A binder for this site on a SPOR domain-containing protein from Methyloceanibacter had to cover a helical face where alanines and leucine lie among acids and amides. Burying nonpolar surface is generally favorable, but burying polar groups without hydrogen-bond partners is costly. All structures and binding changes described here were computed, not measured.

Target sequence: MMAQPNMMPVPSIQQPGAAPQQMAAATPAAAPPAAASSYVVQLGSTKSQTDALANFADAQQKYPSLLGSYQPLVRKTDLGPKGTWYRLQVGPLADKDAAYRLCGQLKAKGHGDCLVMAQ

Starting nanobody: QVQLQESGGGLVQAGGSLRLSCAASAALSGFSAWGWYRQAPGKERAAAAAATSRGYTVAADSVKGRFTISRDNAKNTVYLQMNSLKPEDTAVYYCAAYVFGRRRPDYWGQGTQVTVSS

This is the structural model for those sequences.
Amino acid sequence: MMAQPNMMPVPSIQQPGAAPQQMAAATPAAAPPAAASSYVVQLGSTKSQTDALANFADAQQKYPSLLGSYQPLVRKTDLGPKGTWYRLQVGPLADKDAAYRLCGQLKAKGHGDCLVMAQ
Amino acid sequence: QVQLQESGGGLVQAGGSLRLSCAASAALSGFSAWGWYRQAPGKERAAAAAATSRGYTVAADSVKGRFTISRDNAKNTVYLQMNSLKPEDTAVYYCAAYVFGRRRPDYWGQGTQVTVSS
């Protein structure tokens, strides 16, 4: 009798990545491109996570009606020879127009380093 | 004119824990953020963990889940709880503080040595 394996025989991962396989409805009519499901508003970038958080606290104090309900997101970006950078963002926002409105309001109050990004 | 003084460093075996303290000489109401930096032998000083005055935190990937930053406003003190320590955590640890409106730390402590033996 072979030794009983100590692991479950399940090929784990049975959280199937199911969505792509269900597109097997094979009719080749051209589907429109999928829209982005959420957006972030980027407030700036820094060389360290700590700088990003301090910059967020400062922005929240300057623009409490616009940023007071948001939490910071700090996303690492490796730029190779230029080093590692950290993007300071808020979101996610489901509505593209809401993201652009927030960014426009920040720019109007003097925060010119504002970008809307899909994710 | 704010002074920051670290304490709580020392020698600890791998897997152990330490809590660092950073006492400020004045009320912290003017600071927007506090950070812990560390410098291992022969390396650049790097950010380890930080918190804002409203309680948001970040941590470097190498310490995430093991290090927790906290504070006691009544004592003007910031803490770094370091758990599951590894030899790679051996470094001089520095406390730093930001004033609102500034992009870089305005105040630094003198540093406290943490040595993790295998």

Numbering is sequential along each chain, not by an antibody scheme. Mutations were always in the binder, and target residues are identified as such.

## Mutant 1: positions 56 and 58

Phenylalanine went in place of Tyr56 and isoleucine in place of Val58, both in CDR2. The tyrosine had rested on the target's Phe56, Gln71 and Pro72 and hydrogen-bonded to its Tyr70 backbone; the valine had touched target Gln49, Leu53 and Val74. With both mutations, predicted affinity rose, making this the current lead.

Both residues kept their packing partners, although the Tyr70 bond disappeared, as did one from the binder's Ala59 backbone to target Gln49. Better nonpolar packing may have outweighed those losses, but neither mutation could be credited alone.

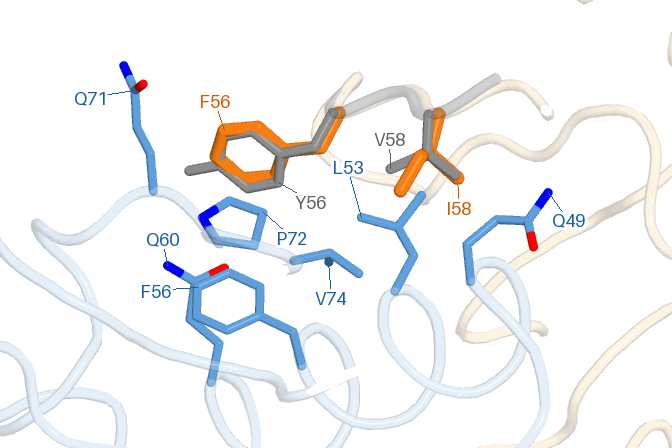
Phenylalanine 56 and isoleucine 58 near target Leu53, Phe56, Pro72 and Val74, with old side chains gray, new ones orange and target residues blue. Dashes in these pictures mark polar contacts in a single prediction; some don't hold up in repeat predictions, and the text doesn't count them.

## Mutant 2: positions 33 and 56

Glutamine went in place of CDR1's Ala33, which had sat against target Ala54, and valine in place of Phe56, which had covered the target's Phe56, Gln71 and Pro72. Relative to the current lead, predicted affinity fell sharply.

The binder shifted. Gln33 bonded to the target's Thr50 backbone, Val56 reached only target Leu53 and Pro72, and the binder's Tyr37 and Ala50 left Thr50. Crowding at 33, loss of the ring at 56, or both could have been responsible.

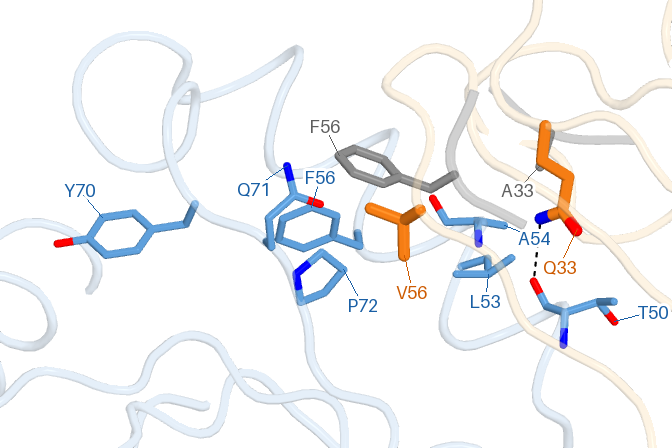
Glutamine 33 and valine 56 with target Thr50, Leu53, Ala54 and Pro72.

## Mutant 3: position 98

Threonine went in place of CDR3's Tyr98, which had lain across target Thr50, Asp51 and Ala54, bonding to Asp51's side chain and backbone. The modelled complex became much less stable.

Thr98 touched only Ala54, and the pose moved. Despite its hydroxyl, threonine was probably too short to span the helix or reach the aspartate.

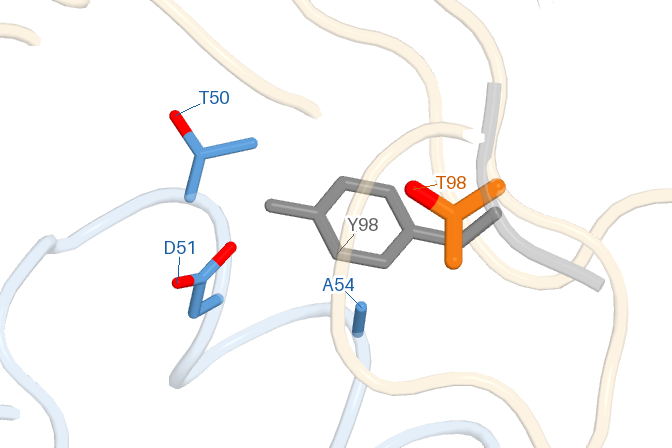
Threonine 98 with target Thr50, Asp51 and Ala54.

## Mutant 4: positions 54 and 58

Glycine went in place of Arg54, and valine in place of Ile58. The CDR2 arginine had leaned on target Gln60 and bonded to the Gly68 backbone; the isoleucine had met target Gln49, Leu53 and Val74. Frankly, the prediction looked like a long step backward.

Gly54 made no lasting contact, while Val58 kept the same partners with one carbon fewer. Either loss might have mattered.

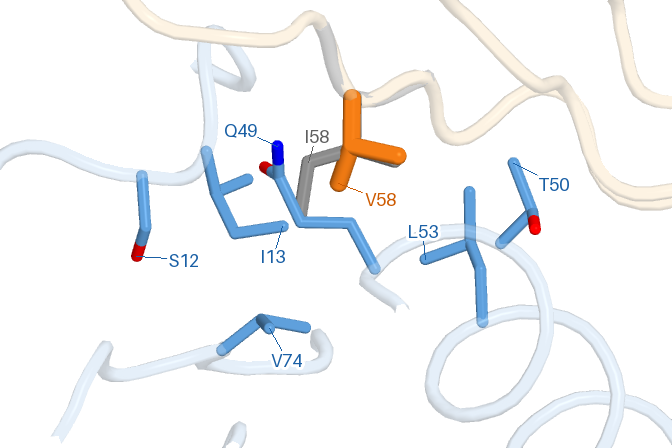
Valine 58 near target Gln49, Leu53 and Val74, with the old binder overlaid on the new pose.

## Mutant 5: position 98

Tryptophan went in place of Tyr98, the ring over target Thr50, Asp51 and Ala54. With this mutation, predicted affinity rose, and the mutant became the current lead.

Trp98 covered the same residues and still bonded to Asp51, though not to its backbone. In the framework, Tyr37 gained hydrogen bonds to target Ser48 and Thr50, and Ala47 met Thr50. The indole likely suited this patch by combining a broader face with an NH donor.

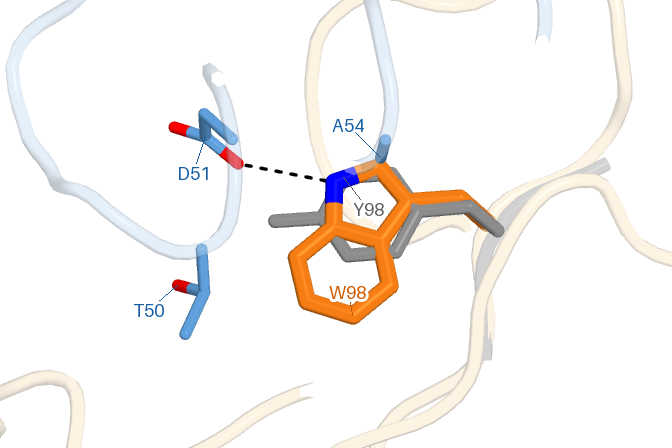
Tryptophan 98 with target Thr50, Asp51 and Ala54.

## Mutant 6: positions 54 and 58

Glycine in place of Arg54 and valine in place of Ile58 were now tried alongside Trp98. Arg54 had still contacted target Gln60 and Gly68, and Ile58 had added target Thr50 to its partners. Predicted affinity dropped far below the current lead's.

Gly54 held nothing steadily, and Val58 lost target Val74, suggesting that isoleucine's extra reach was useful.

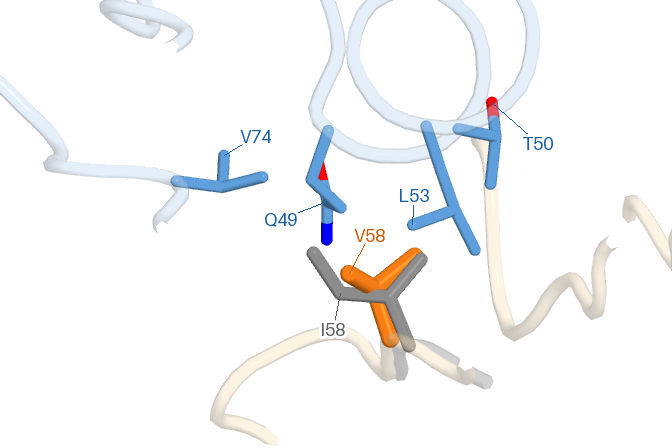
Valine 58 with target Gln49, Thr50, Leu53 and Val74.

## Mutant 7: positions 58 and 103

Valine went in place of Ile58, which had spanned target Gln49, Thr50, Leu53 and Val74, and glycine in place of CDR3's Arg103, which had bonded to the target's Ser45 backbone. The complex was predicted to be far less stable.

In a shifted pose, Val58 retained only Thr50 and Leu53, Gly103's backbone bonded to target Asn55, and the binder's Tyr37 lost target Ser48 and Thr50. Shortening two anchors together may have unseated the binder.

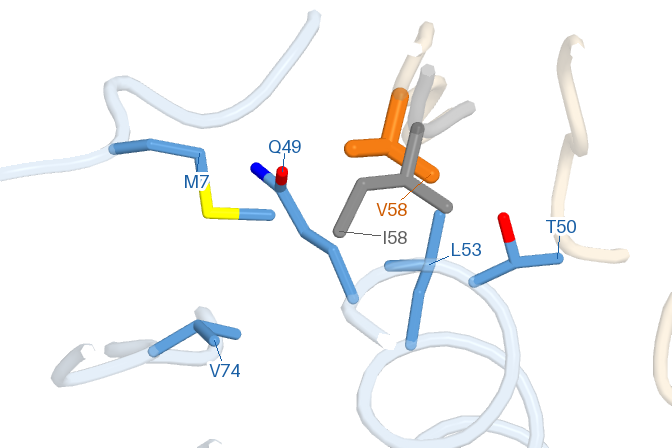
Valine 58 with target Gln49, Thr50, Leu53 and Val74.

## Mutant 8: position 54

Tyrosine went in place of Arg54, the partner of target Gln60 and Gly68. In the model, this looked like a step backward.

Tyr54 lay against target Ala57 and Gln60 without the Gly68 bond. A rigid ring perhaps fitted this polar edge less well than flexible arginine.

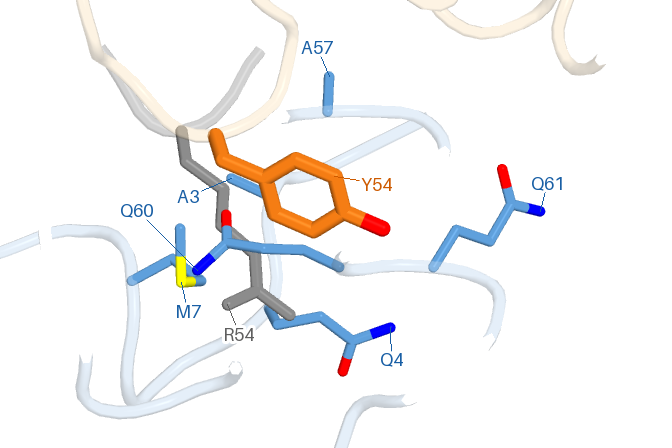
Tyrosine 54 near target Ala57 and Gln60, with the old binder overlaid on the new pose.

## Mutant 9: position 58

Asparagine went in place of Ile58, which had filled the patch at target Gln49, Thr50, Leu53 and Val74. With it, predicted affinity fell steeply.

Asn58 bonded to the Gln49 backbone but lost Thr50 and Val74, and the binder's bonds to target Ser45 and Ser48 vanished. One new hydrogen bond apparently could not repay putting an amide on a largely nonpolar surface.

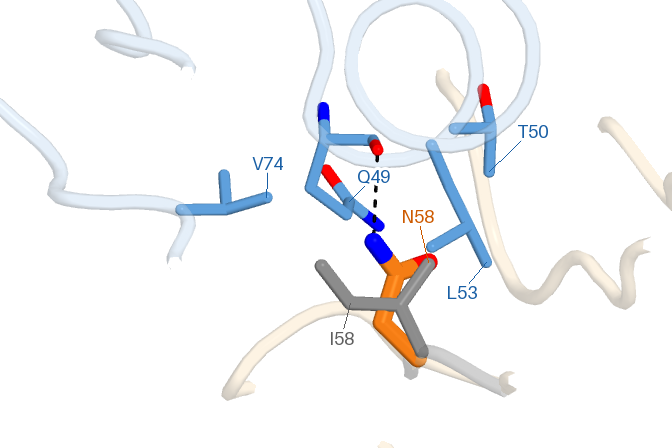
Asparagine 58 with target Gln49, Thr50, Leu53 and Val74.

## Mutant 10: positions 32 and 54

Aspartate went in place of CDR1's Ser32, which had grazed target Ala54, Ala57 and Asp58, and glutamine in place of Arg54, beside target Gln60 and Gly68. Against the current lead, predicted affinity fell greatly.

The binder could not be placed reliably, so its contacts were unknown. Repulsion between Asp32 and the target's Asp58 was one plausible cause.

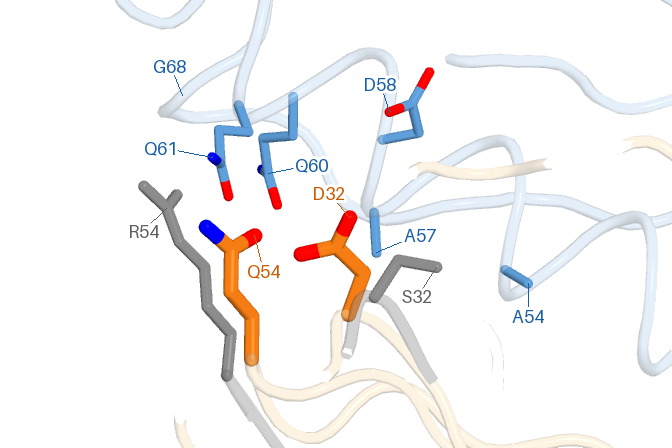
Aspartate 32 and glutamine 54, laid onto the earlier pose, near target Asp58, Gln60 and Gly68.

## Mutant 11: positions 32 and 106

Alanine went in place of both Ser32, lightly touching target Ala54, Ala57 and Asp58, and CDR3's Asp106, which had no persistent contact. The modelled complex became more stable, and this became the current lead.

Ala32 only brushed the two target alanines, and Ala106 stayed clear, so contacts did not explain the gain. Removing a negative charge might have helped against this face, with its two aspartates.

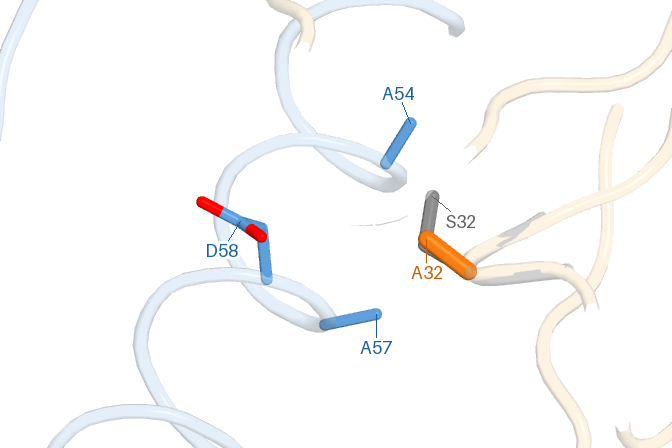
Alanine 32 with target Ala54, Ala57 and Asp58.

## Mutant 12: positions 98 and 103

Methionine went in place of Trp98, which had covered target Thr50, Asp51 and Ala54, and serine in place of Arg103, bonded to target Ser45. The prediction looked like a major setback.

The pose shifted, Met98 lost Asp51, and Ser103 only skimmed the helix. Methionine's side chain has no donor and serine has little reach, so both plausibly contributed.

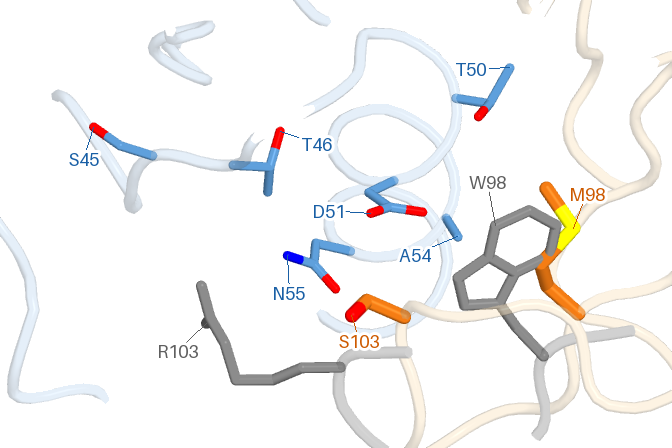
Methionine 98 and serine 103 with target Ser45, Thr50, Asp51 and Ala54.

## Mutant 13: positions 51 and 105

Methionine went in place of CDR2's Ala51, and asparagine in place of CDR3's Pro105. They had made only glancing contact with target Leu53 and Asp51, respectively. With this pair, predicted affinity plunged.

No trustworthy pose emerged. Such slight contacts hardly explained that; added bulk or a lost proline may have reshaped the loops.

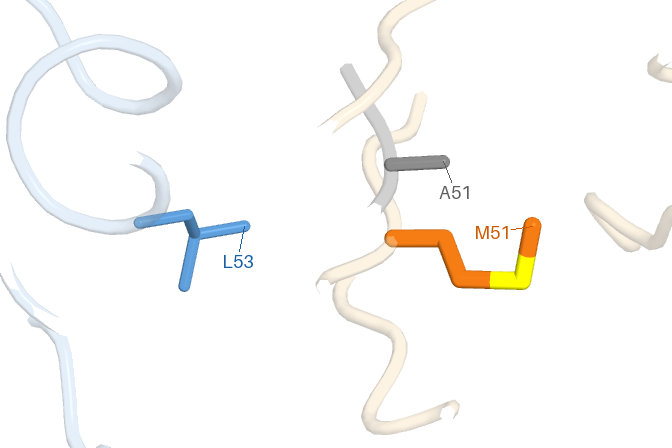
Methionine 51 with target Leu53.

## Mutant 14: positions 54 and 56

Alanine went in place of Arg54, which had contacted target Gln60 and Gly68, and tyrosine in place of Phe56, which had rested on the target's Phe56, Gln71 and Pro72. Predicted affinity stayed about level, and the current lead was kept.

Ala54 lost steady contact, while Tyr56 kept the ring's partners and added target Leu53. Either the arginine was dispensable or the tyrosine compensated.

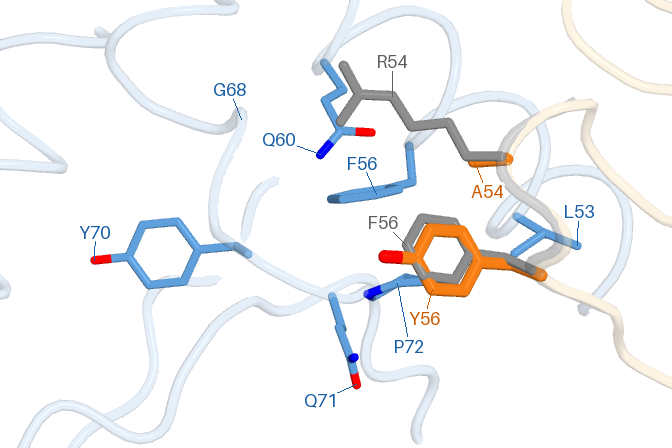
Alanine 54 and tyrosine 56 with target Leu53, Phe56, Gln60 and Pro72.

## Mutant 15: positions 32 and 54

Threonine went in place of Ala32, beside target Ala54 and Ala57, and glycine in place of Arg54, the contact to target Gln60 and Gly68. The modelled complex was about as stable as the current lead, which stayed.

Thr32 grazed target Ala57 and Gln61, Gly54 held nothing, and the binder's Phe100 gained target Lys62. Glycine's acceptability here suggested that Val58 had driven the losses in mutants 4 and 6, although the backgrounds differed.

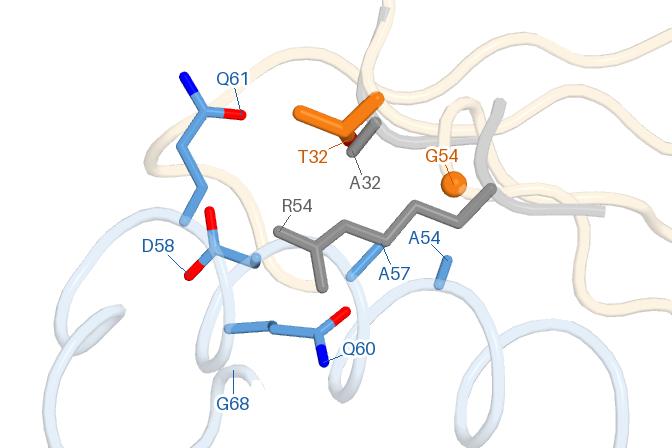
Threonine 32 and glycine 54 with target Ala57, Gln60, Gln61 and Gly68.

## Mutant 16: positions 100 and 103

Valine went in place of CDR3's Phe100, which had pressed against target Asp58 and Gln61, and tyrosine in place of Arg103, bonded to target Ser45. In the model, this looked like a large step backward.

Val100 scarcely reached the target, and Tyr103 settled on target Asn55 without the Ser45 bond. Either lost contact could have been the cause.

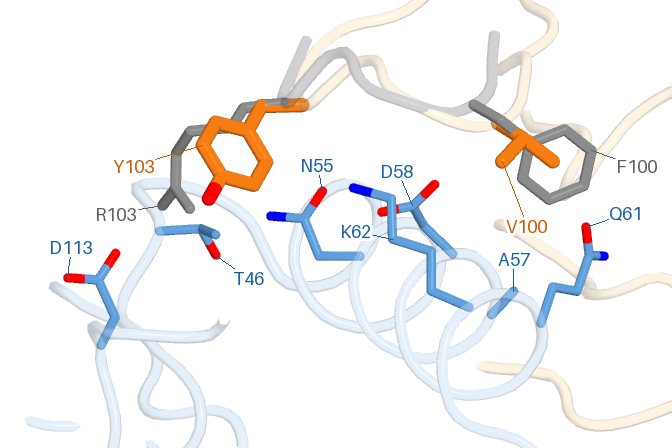
Valine 100 and tyrosine 103 with target Asn55, Asp58 and Gln61.

## What the predictions favored

The best design was mutant 11, carrying Ala32, Phe56, Ile58, Trp98 and Ala106. It was predicted to bind far better than the starting nanobody, with a confidently modelled interface.

Final sequence: QVQLQESGGGLVQAGGSLRLSCAASAALSGFAAWGWYRQAPGKERAAAAAATSRGFTIAADSVKGRFTISRDNAKNTVYLQMNSLKPEDTAVYYCAAWVFGRRRPAYWGQGTQVTVSS

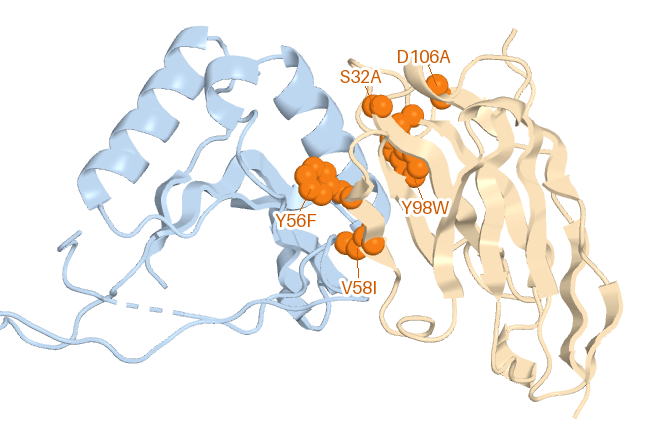
The final complex, with the target pale blue, the binder pale orange and side chains differing from the start as orange spheres.

The predictions favored a large aromatic donor at binder position 98, over target Thr50, Asp51 and Ala54, and isoleucine at 58, against target Leu53 and Val74. Less directly, paired mutations supported an aromatic ring at 56, small uncharged residues at 32, 33 and 51, and keeping Phe100, Arg103 and Pro105. Position 54 tolerated small residues in some combinations, but not tyrosine. Framework Tyr37 and Asp61, the latter salt-bridged to target Lys76, also contributed contacts but went untested.

The models argued against shrinking the side chain at 98, making 58 polar and, more tentatively, shortening 58 or placing an acid near the target's Asp58.